Designing a minibinder against a YigZ family protein

The binder covers a largely helical surface on its target, a YigZ family protein from Thermotogota, where glycine-rich stretches lie beside aromatic side chains and scattered charges. It meets this surface with three helices of its 76-residue chain. All structures and binding outcomes here are computed rather than measured.

Target sequence: MSVGSTAGSFFSVRDPILGQTSRGQERIETEVVIHRSRFIGCAAQVHTKEEVTDFIKTAKTRHPQANHHVWAYVIETKSGSFHFSDDGEPGGTAGAPVFGVLSKYRLEKTALVVTRYFGGIKLGISGLIEAYRRSAEETVMTVGIVRYRLYRRYACSLAYHDWKGFRHFLSALDVPEIGITVRYAEKVEILVSIAEEKASRLREELDRYVGMRKITGYSEGEPGFAPDESEADTL

Starting binder: RRRRDGDDDEDRFEKALKTFLKVFKLFLKMFFDDDDDDDDDRRIRRLMRDDEEERDDFLEMMFKAMARMFKEMLKD

The two are predicted to dock like this:
């Protein structure tokens, strides 16, 4: 079924800012020194081209004296939203190797910048290709790779006598226990975090419950990406 | 200082082709080769091995990106 292979999940770099905060981004930088040139790598999760542009600008601002700010990104493979730049290095020698690392690890929604301070010794075409590949790979391995999935949150309140049936429905939909938060008050208050590809089925059932007057309504949150449940244990 | 019209075009094409082939070889090696020394790299790739359709999507993306790169190198 592979249509389902794209089912709202993707691999990307670990991004400690994901999900919140934000200001002061402290992204990890790596450094590889080759023939006295310094190659400084940085990665970010990016969901739009505007985010790619902002990330590249930030890297340039952090290293304004560097000779090159080479970059590559993949937002989505099928939409054609992927590109790279040599930023003044000889054509093909810098952006493409960095992009190749994104492809090697099947990373989506990911951007890399490799910043170079020239050290006075030329590396040649093959040396540049290998230096940029190595810097990009070191960056990805240091930052870490995580599987992300698109989730949506729903909240509603049920009478106690309706909870057993609703819980059975959630179980039949394979909603994991960590995705269900329950508070027992005058009514049963429920928050369900569900993978986006299952959201329409939950919405249909909630609409049915509204029509049957088992609930007065429900809230539907904005979708957001989060680490896959099995990966969350390691955060 | 040392440029000649016809020689510059031929040198540029030949240099572009050489670079393209080096990068293409690198892509094939990175995407298909399992003899990498790095154990962490190999383990991560095994975690991702799986879905042939996803692999095909990335492979198609790689070929499109390489074609775009080569066209850009020849425009000059």
């Amino acid at each position: 079924m592979s249509v389902g292979s794209t089912a709202g999940s993707f691999f990307s770099v670990r991004d400690p800012i994901l999900g919140q905060t934000s200001r002061g981004q402290e992204r990890i930088e790596t450094e590889v020194v080759i023939h006295r040139s310094r190659f400084i790598g940085c990665a970010a999760q990016v969901h739009t081209k505007e985010e790619v542009t902002d990330f590249i600008k930030t890297a340039k601002t952090r290293h304004p004296q560097a000779n090159h700010h080479v970059w590559a990104y993949v937002i989505e493979t099928k939409s054609g939203s992927f590109h790279f730049s040599d930023d003044g290095e000889p054509g093909g020698t810098a952006g493409a190797p960095v992009f190749g690392v994104l492809s090697k690890y099947r990373l989506e929604k990911t951007a890399l910048v490799v910043t170079r301070y020239f050290g006075g010794i030329k590396l040649g075409i093959s040396g540049l290709i290998e230096a940029y590949r190595r810097s990009a790979e070191e960056t990805v391995m240091t930052v870490g790779i995580v599987r992300y999935r698109l989730y949506r949150r729903y909240a509603c309140s049920l009478a106690y006598h309706d909870w057993k049936g609703f819980r059975h429905f959630l179980s039949a939909l394979d909603v994991p226990e960590i995705g269900i938060t329950v508070r027992y008050a005058e009514k049963v208050e429920i928050l369900v975090s569900i993978a986006e590809e299952k959201a329409s089925r939950l919405r249909e059932e909630l609409d049915r419950y509204v029509g049957m007057r088992k609930i007065t309504g429900y809230s539907e949150g904005e979708p957001g990406f989060a680490p896959d449940e099995s990966e969350a244990d390691t955060l | 200082r040392r440029r000649r019209d016809g020689d510059d075009d031929e040198d540029r094409f030949e240099k572009a082709l050489k670079t393209f082939l080096k990068v293409f070889k690198l892509f094939l090696k990175m995407f298909f080769d399992d003899d990498d020394d790095d154990d962490d790299d190999r383990r991560i790739r095994r975690l991702m091995r799986d879905d042939e359709e996803e692999r095909d999507d990335f492979l198609e993306m790689m070929f499109k990106a390489m074609a775009r790169m080569f066209k850009e190198m020849l425009k000059d």

Each variant is made from the template, the best design so far, which is initially the starting binder. Edits always refer to the binder.

1. Q: If we introduce Thr19Tyr and Arg45Glu, should we expect the binder to improve? A: No, expect a large decline. Binder Tyr19 keeps threonine's contact with target Ile125 but trades Gly92 for Gly91, hydrogen-bonding to its backbone. Binder Glu45 removes a like-charge pairing with target Lys104 but finds no steady partner. Other helix 1 contacts rearrange, suggesting that the ring is hard to accommodate.

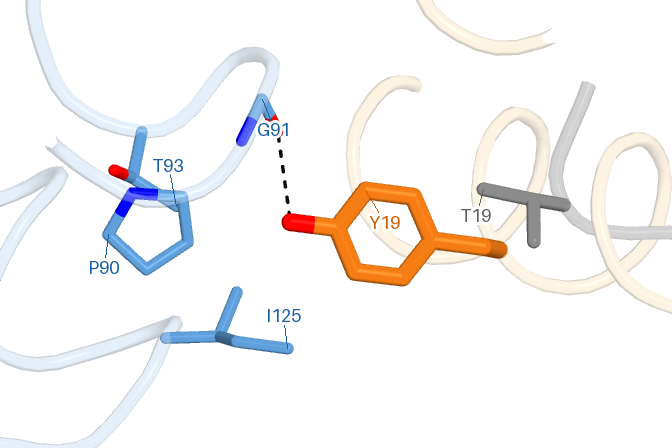
Thr19Tyr near target Gly91 and Ile125, with the old binder overlaid on the new pose (old side chain gray, new orange, target blue). In every panel, a dashed line is a polar contact in that particular model; the description keeps to bonds found in a majority of the models.

2. Q: Is the Asp40Arg, Phe58Thr variant a predicted gain, loss or neutral for binding? A: Neutral. Binder Arg40 adds a salt bridge to target Glu138 and touches Met141. Binder Thr58 keeps only target Ser103, giving up the ring's contacts with Thr77, Arg106, Leu107 and Glu108. The edits may offset each other.

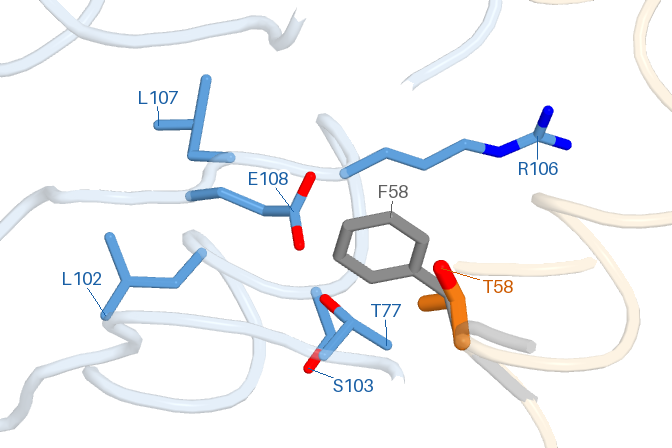
Phe58Thr among target Thr77, Ser103, Arg106, Leu107 and Glu108.

3. Q: Would Asp41Tyr, Met48Tyr and Arg55Tyr tighten or loosen the predicted grip? A: Loosen it considerably. Binder Tyr41 rests against target Lys104 and Tyr105 without aspartate's salt bridge and hydrogen bond. Binder Tyr48 loses target Tyr105 and a backbone hydrogen bond with Arg106, which binder Tyr55 only grazes. Three new rings may be too bulky here.

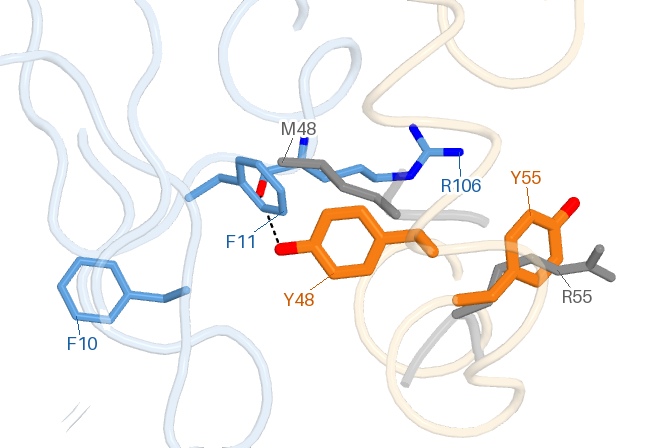
Met48Tyr and Arg55Tyr near target Phe11 and Arg106, with the old binder overlaid.

4. Q: Should we expect Lys22Ser, Phe27Tyr and Lys64Tyr to improve the binder? A: No, expect no meaningful change. Binder Ser22 loses lysine's hydrogen bond to target Ser126, while binder Tyr27 gains one to the backbone of target Ala96 and leaves Phe99. Binder Tyr64 lies against target Phe82, as lysine does. These exchanges may roughly balance.

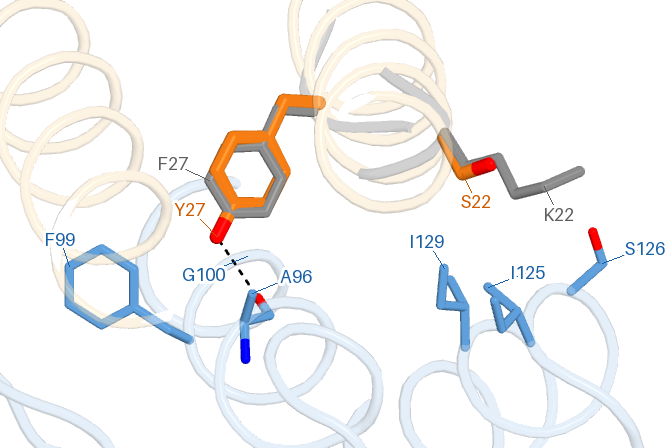
Phe27Tyr and Lys22Ser with target Ala96, Phe99, Ser126 and Ile129.

5. Q: Does the Leu26Met, Glu53Lys, Glu54Tyr variant count as gain, loss or neutral? A: A large predicted loss. Binder Met26 preserves leucine's contacts. Binder Tyr54 sheds a like-charge pairing with target Glu108 and hydrogen-bonds to the backbones of Phe11 and Arg106. However, binder position 53, hardly engaged before, now puts a positive charge beside target Lys78, and that repulsion may contribute.

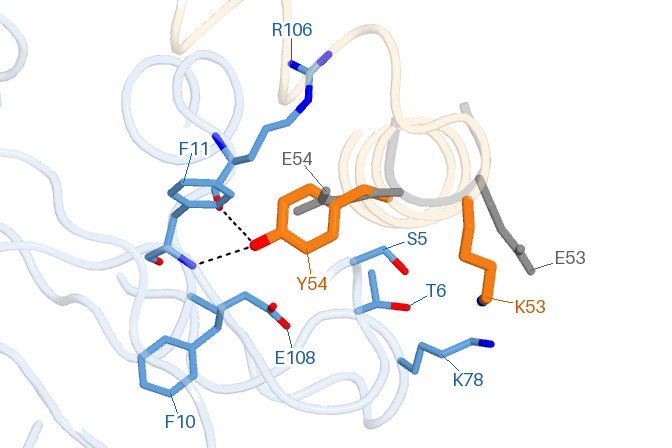
Glu54Tyr and Glu53Lys with target Phe11, Lys78, Arg106 and Glu108.

6. Q: Would Asp41Pro, Ala65Leu and Met73Phe tighten or loosen the modelled grip? A: Loosen it greatly. The binder cannot be placed reliably, so its new contacts are unknown. In the template, the three positions meet target Lys104 and Tyr105, Phe82 and Phe99, and Gly91, respectively. Proline may disturb helix 2, and either larger side chain could crowd the interface.

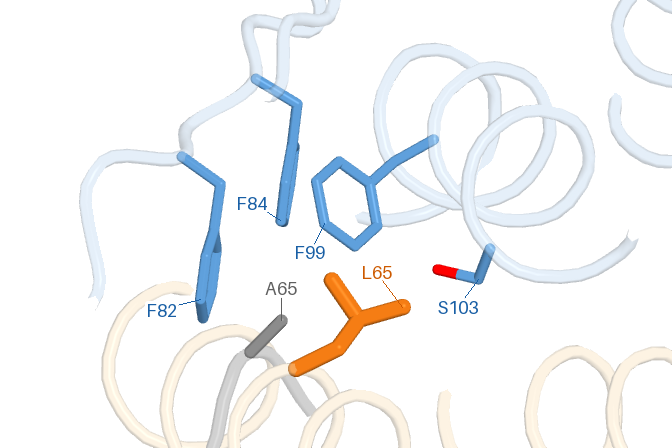
Ala65Leu with target Phe82, Phe84, Phe99 and Ser103.

7. Q: If we introduce Phe27Leu, Glu53Ala and Ala65Leu, should the binder improve? A: No, expect a steep decline. Again no trustworthy pose emerges. In the template, binder Phe27 covers target Ala96, Phe99 and Gly100, while binder Glu53 hardly participates. The edit shared with variant 6 is Ala65Leu, which suggests, without proving, that leucine is too large beside target Phe82 and Phe99.

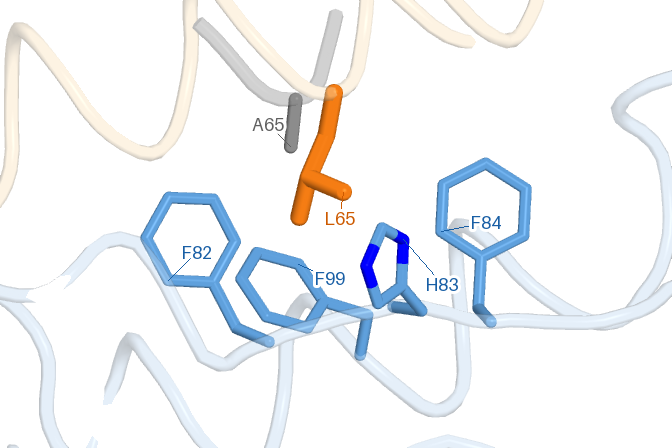
Ala65Leu with target Phe82, His83, Phe84 and Phe99.

8. Q: Is the Asp36Glu, Arg68Gln variant a gain, loss or neutral for binding? A: Neutral, by prediction. Binder position 36 goes from brushing target Lys104 to having no stable partner. Binder Gln68 gives up arginine's packing against target Phe82 and its hydrogen bonds to Phe82 and His83. The contacts do not explain why this costs so little.

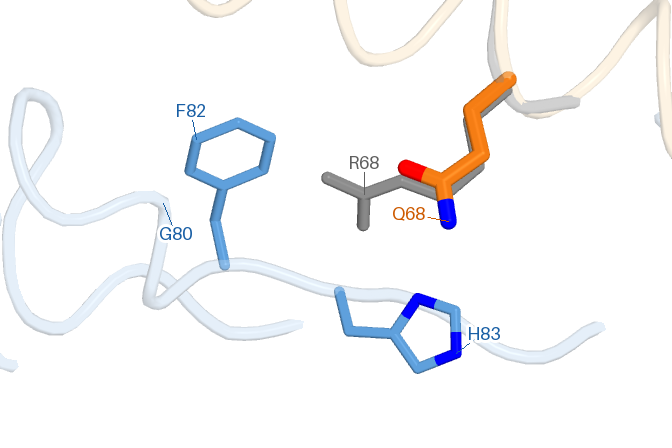
Arg68Gln beside target Gly80, Phe82 and His83.

9. Q: Would Thr19Ile, Asp57Ala and Phe58Thr tighten or loosen the predicted grip? A: Neither, likely. Binder Ile19 retains target Gly92 and Ile125 and adds Thr93. Binder Ala57 still touches target Lys78 but cannot form the salt bridge, and binder Thr58 again reaches only target Ser103. Together with variant 2, this suggests that the ring is replaceable.

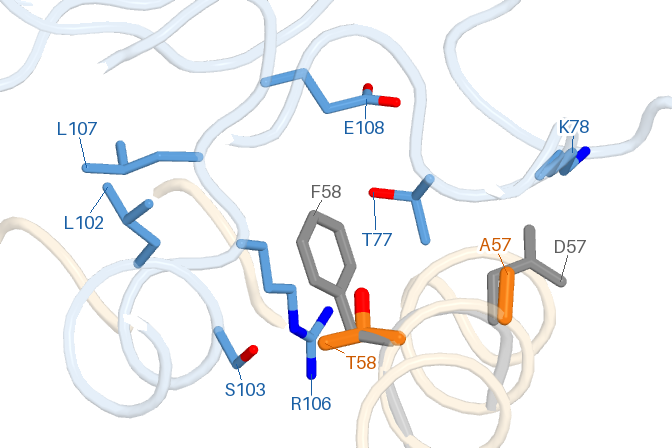
Phe58Thr and Asp57Ala with target Thr77, Lys78, Ser103 and Arg106.

10. Q: If we introduce Phe27Asn and Met48Leu, should we expect a better binder? A: Yes, improvement is expected. Binder Asn27 leaves target Phe99, stays against Gly100 and hydrogen-bonds to the Ala96 backbone. Binder Leu48 keeps target Phe11 and Arg106, though without methionine's Tyr105 contact or the backbone hydrogen bond. Binder Val23 moves from target Ile129 to Ala96 and Pro97. A compact amide may suit the exposed backbone here, but neither edit is tested alone. Both carry forward in the new template.

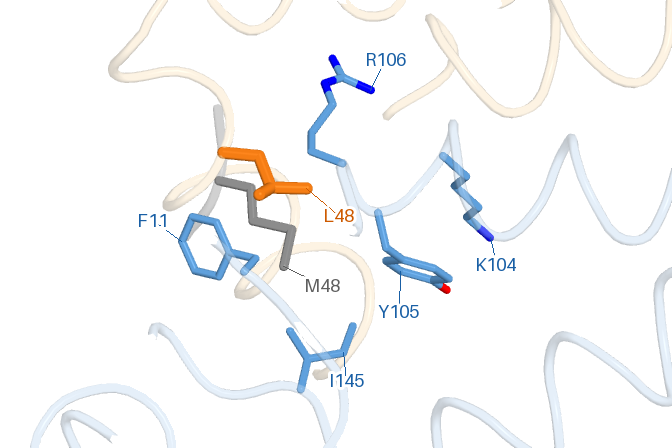
Met48Leu with target Phe11, Tyr105 and Arg106.

11. Q: Which label fits the Leu26Ala, Met61Ile variant: gain, loss or neutral? A: A large loss in computed binding. Binder Ala26 no longer reaches target Arg133. Binder Ile61 holds target Thr77 and Phe99 but loses Val74 and Phe82. The pose shifts, and binder Thr19 leaves target Gly92 and Ile125. One or both positions probably need a longer side chain.

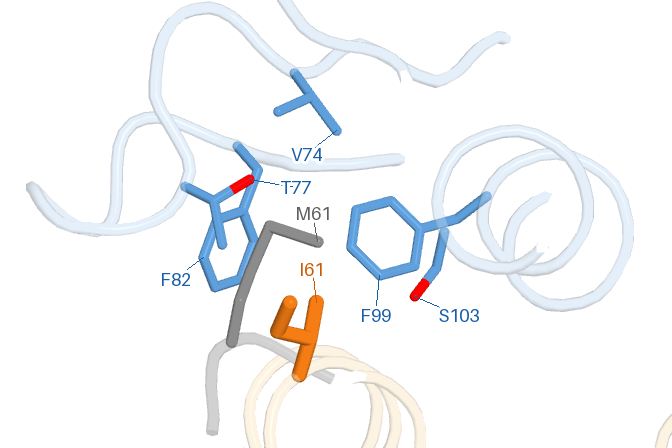
Met61Ile among target Val74, Thr77, Phe82 and Phe99.

12. Q: Would Asp40Arg, Asp41Ala and Ala65Gly tighten or loosen the modelled grip? A: Tighten it. Neither aspartate has a steady partner in the template. Now binder Arg40 forms a salt bridge with target Glu138 and touches Met141, and binder Ala41 meets target Tyr105. Binder Gly65 only skims target Phe82 and Phe99, against which alanine rests. Removing two negative charges near target Glu137 and Glu138 may help, although Asp40Arg also appears in neutral variant 2 and cannot take sole credit. All three edits join the template.

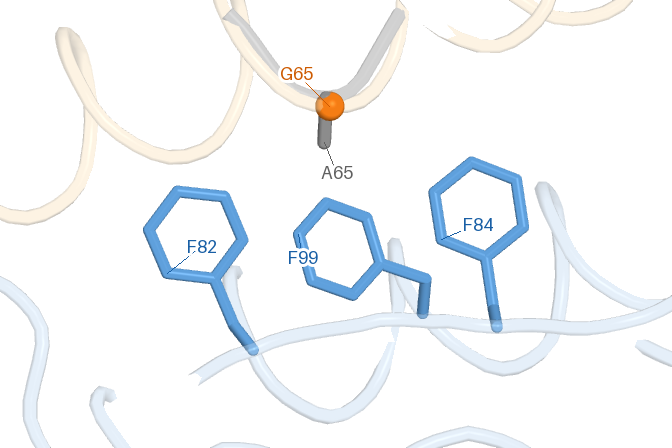
Ala65Gly beside target Phe82, Phe84 and Phe99.

13. Q: Should we expect Phe31Glu and Arg45Glu to improve the binder? A: No, expect a decline. Binder Phe31 lies against target Ser103 and Arg106, and glutamate offers them a hydrogen bond and a salt bridge, respectively. Binder Glu45 ends the like-charge pairing with target Lys104 but loses Tyr105. The new polar bonds may not repay the lost packing and the cost of partly burying a charge.

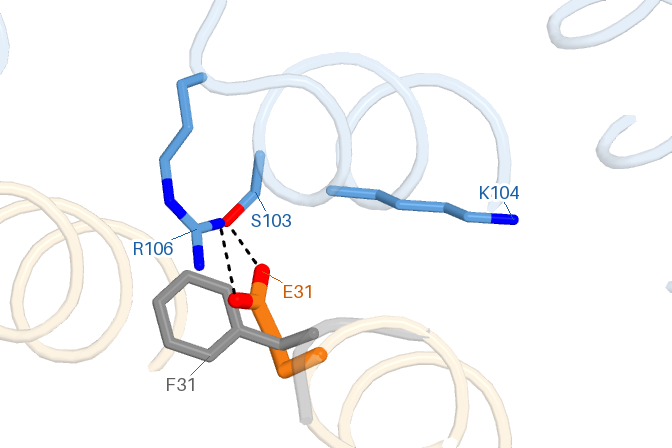
Phe31Glu with target Ser103, Lys104 and Arg106.

14. Q: Is the Met30Lys, Leu47Met variant a gain, loss or neutral? A: A large predicted loss. Binder Lys30 abandons methionine's contacts with target Gly100, Val101 and Lys104, forming a salt bridge with Glu130 while lying near positive Arg133. Binder Met47 scarcely reaches target Phe11, leucine's partner. Binder Thr19 also loses its contacts, suggesting that the new charge displaces helix 1.

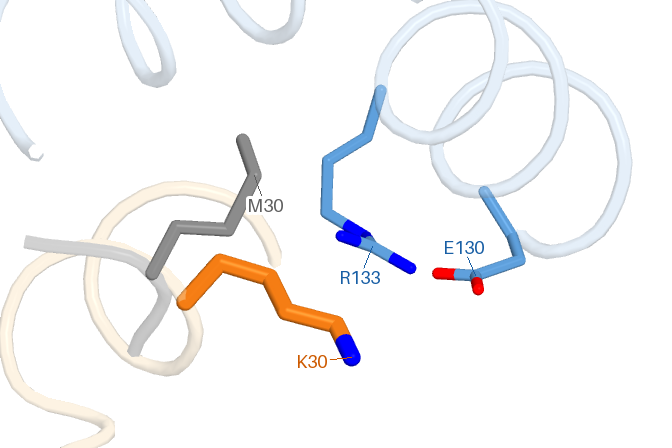
Met30Lys near target Glu130 and Arg133, with the old binder overlaid.

15. Q: Would Val23Ile and Arg68Gln tighten or loosen the predicted grip? A: Loosen it sharply. Binder position 23 moves from target Ala96, Pro97 and Ile129 to Gly92, Thr93 and Ile125, taking the place of binder Thr19. Binder Gln68 loses the hydrogen bond to target Phe82. Because Arg68Gln is tolerated in variant 8, albeit on an earlier template, isoleucine's extra bulk is the likelier cause.

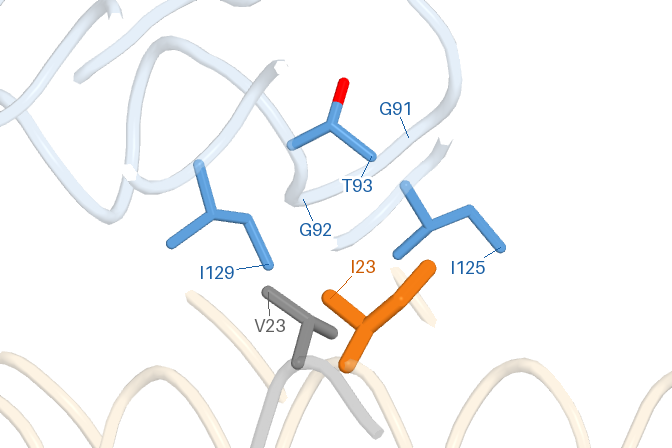
Val23Ile near target Gly92, Thr93, Ile125 and Ile129, with the old binder overlaid.

The best design overall is variant 12, which carries Phe27Asn, Asp40Arg, Asp41Ala, Met48Leu and Ala65Gly. It is predicted to bind better than the starting design, and its interface is modelled with confidence.

Final binder: RRRRDGDDDEDRFEKALKTFLKVFKLNLKMFFDDDDDDDRARRIRRLLRDDEEERDDFLEMMFKGMARMFKEMLKD

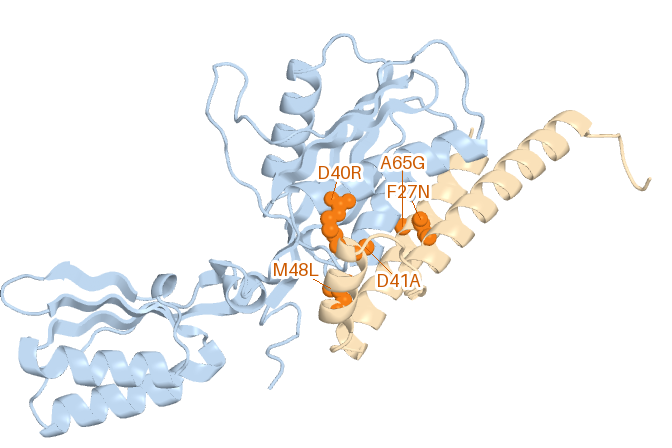
The final complex, with the target pale blue, the binder pale orange and the side chains that differ from the start as orange spheres.

On binder helix 1, the predictions favor a close fit: threonine or isoleucine at 19, Val23 against target Ala96 and Pro97, Asn27 bonding to the target backbone, and hydrophobic side chains at 26, 30 and 31. On helix 2, they favor Arg40 opposite target Glu138, a small Ala41, and aliphatic Ile44, Leu47 and Leu48 over the target's Phe11 and Tyr105 patch. On helix 3, they favor long, flexible Met61 and glycine or alanine at 65, facing target Phe82 and Phe99. Binder positions 22, 58, 64 and 68 appear more forgiving.

Since the edits come in groups, these preferences are inferences. The predictions argue against a ring at binder position 19, extra bulk at 23 or 65, shorter side chains at 26 and 61, proline at 41, lysine at 53 and glutamate at 45. They also favor keeping hydrophobic packing at 30 and 31, even where a charged replacement would gain a salt bridge.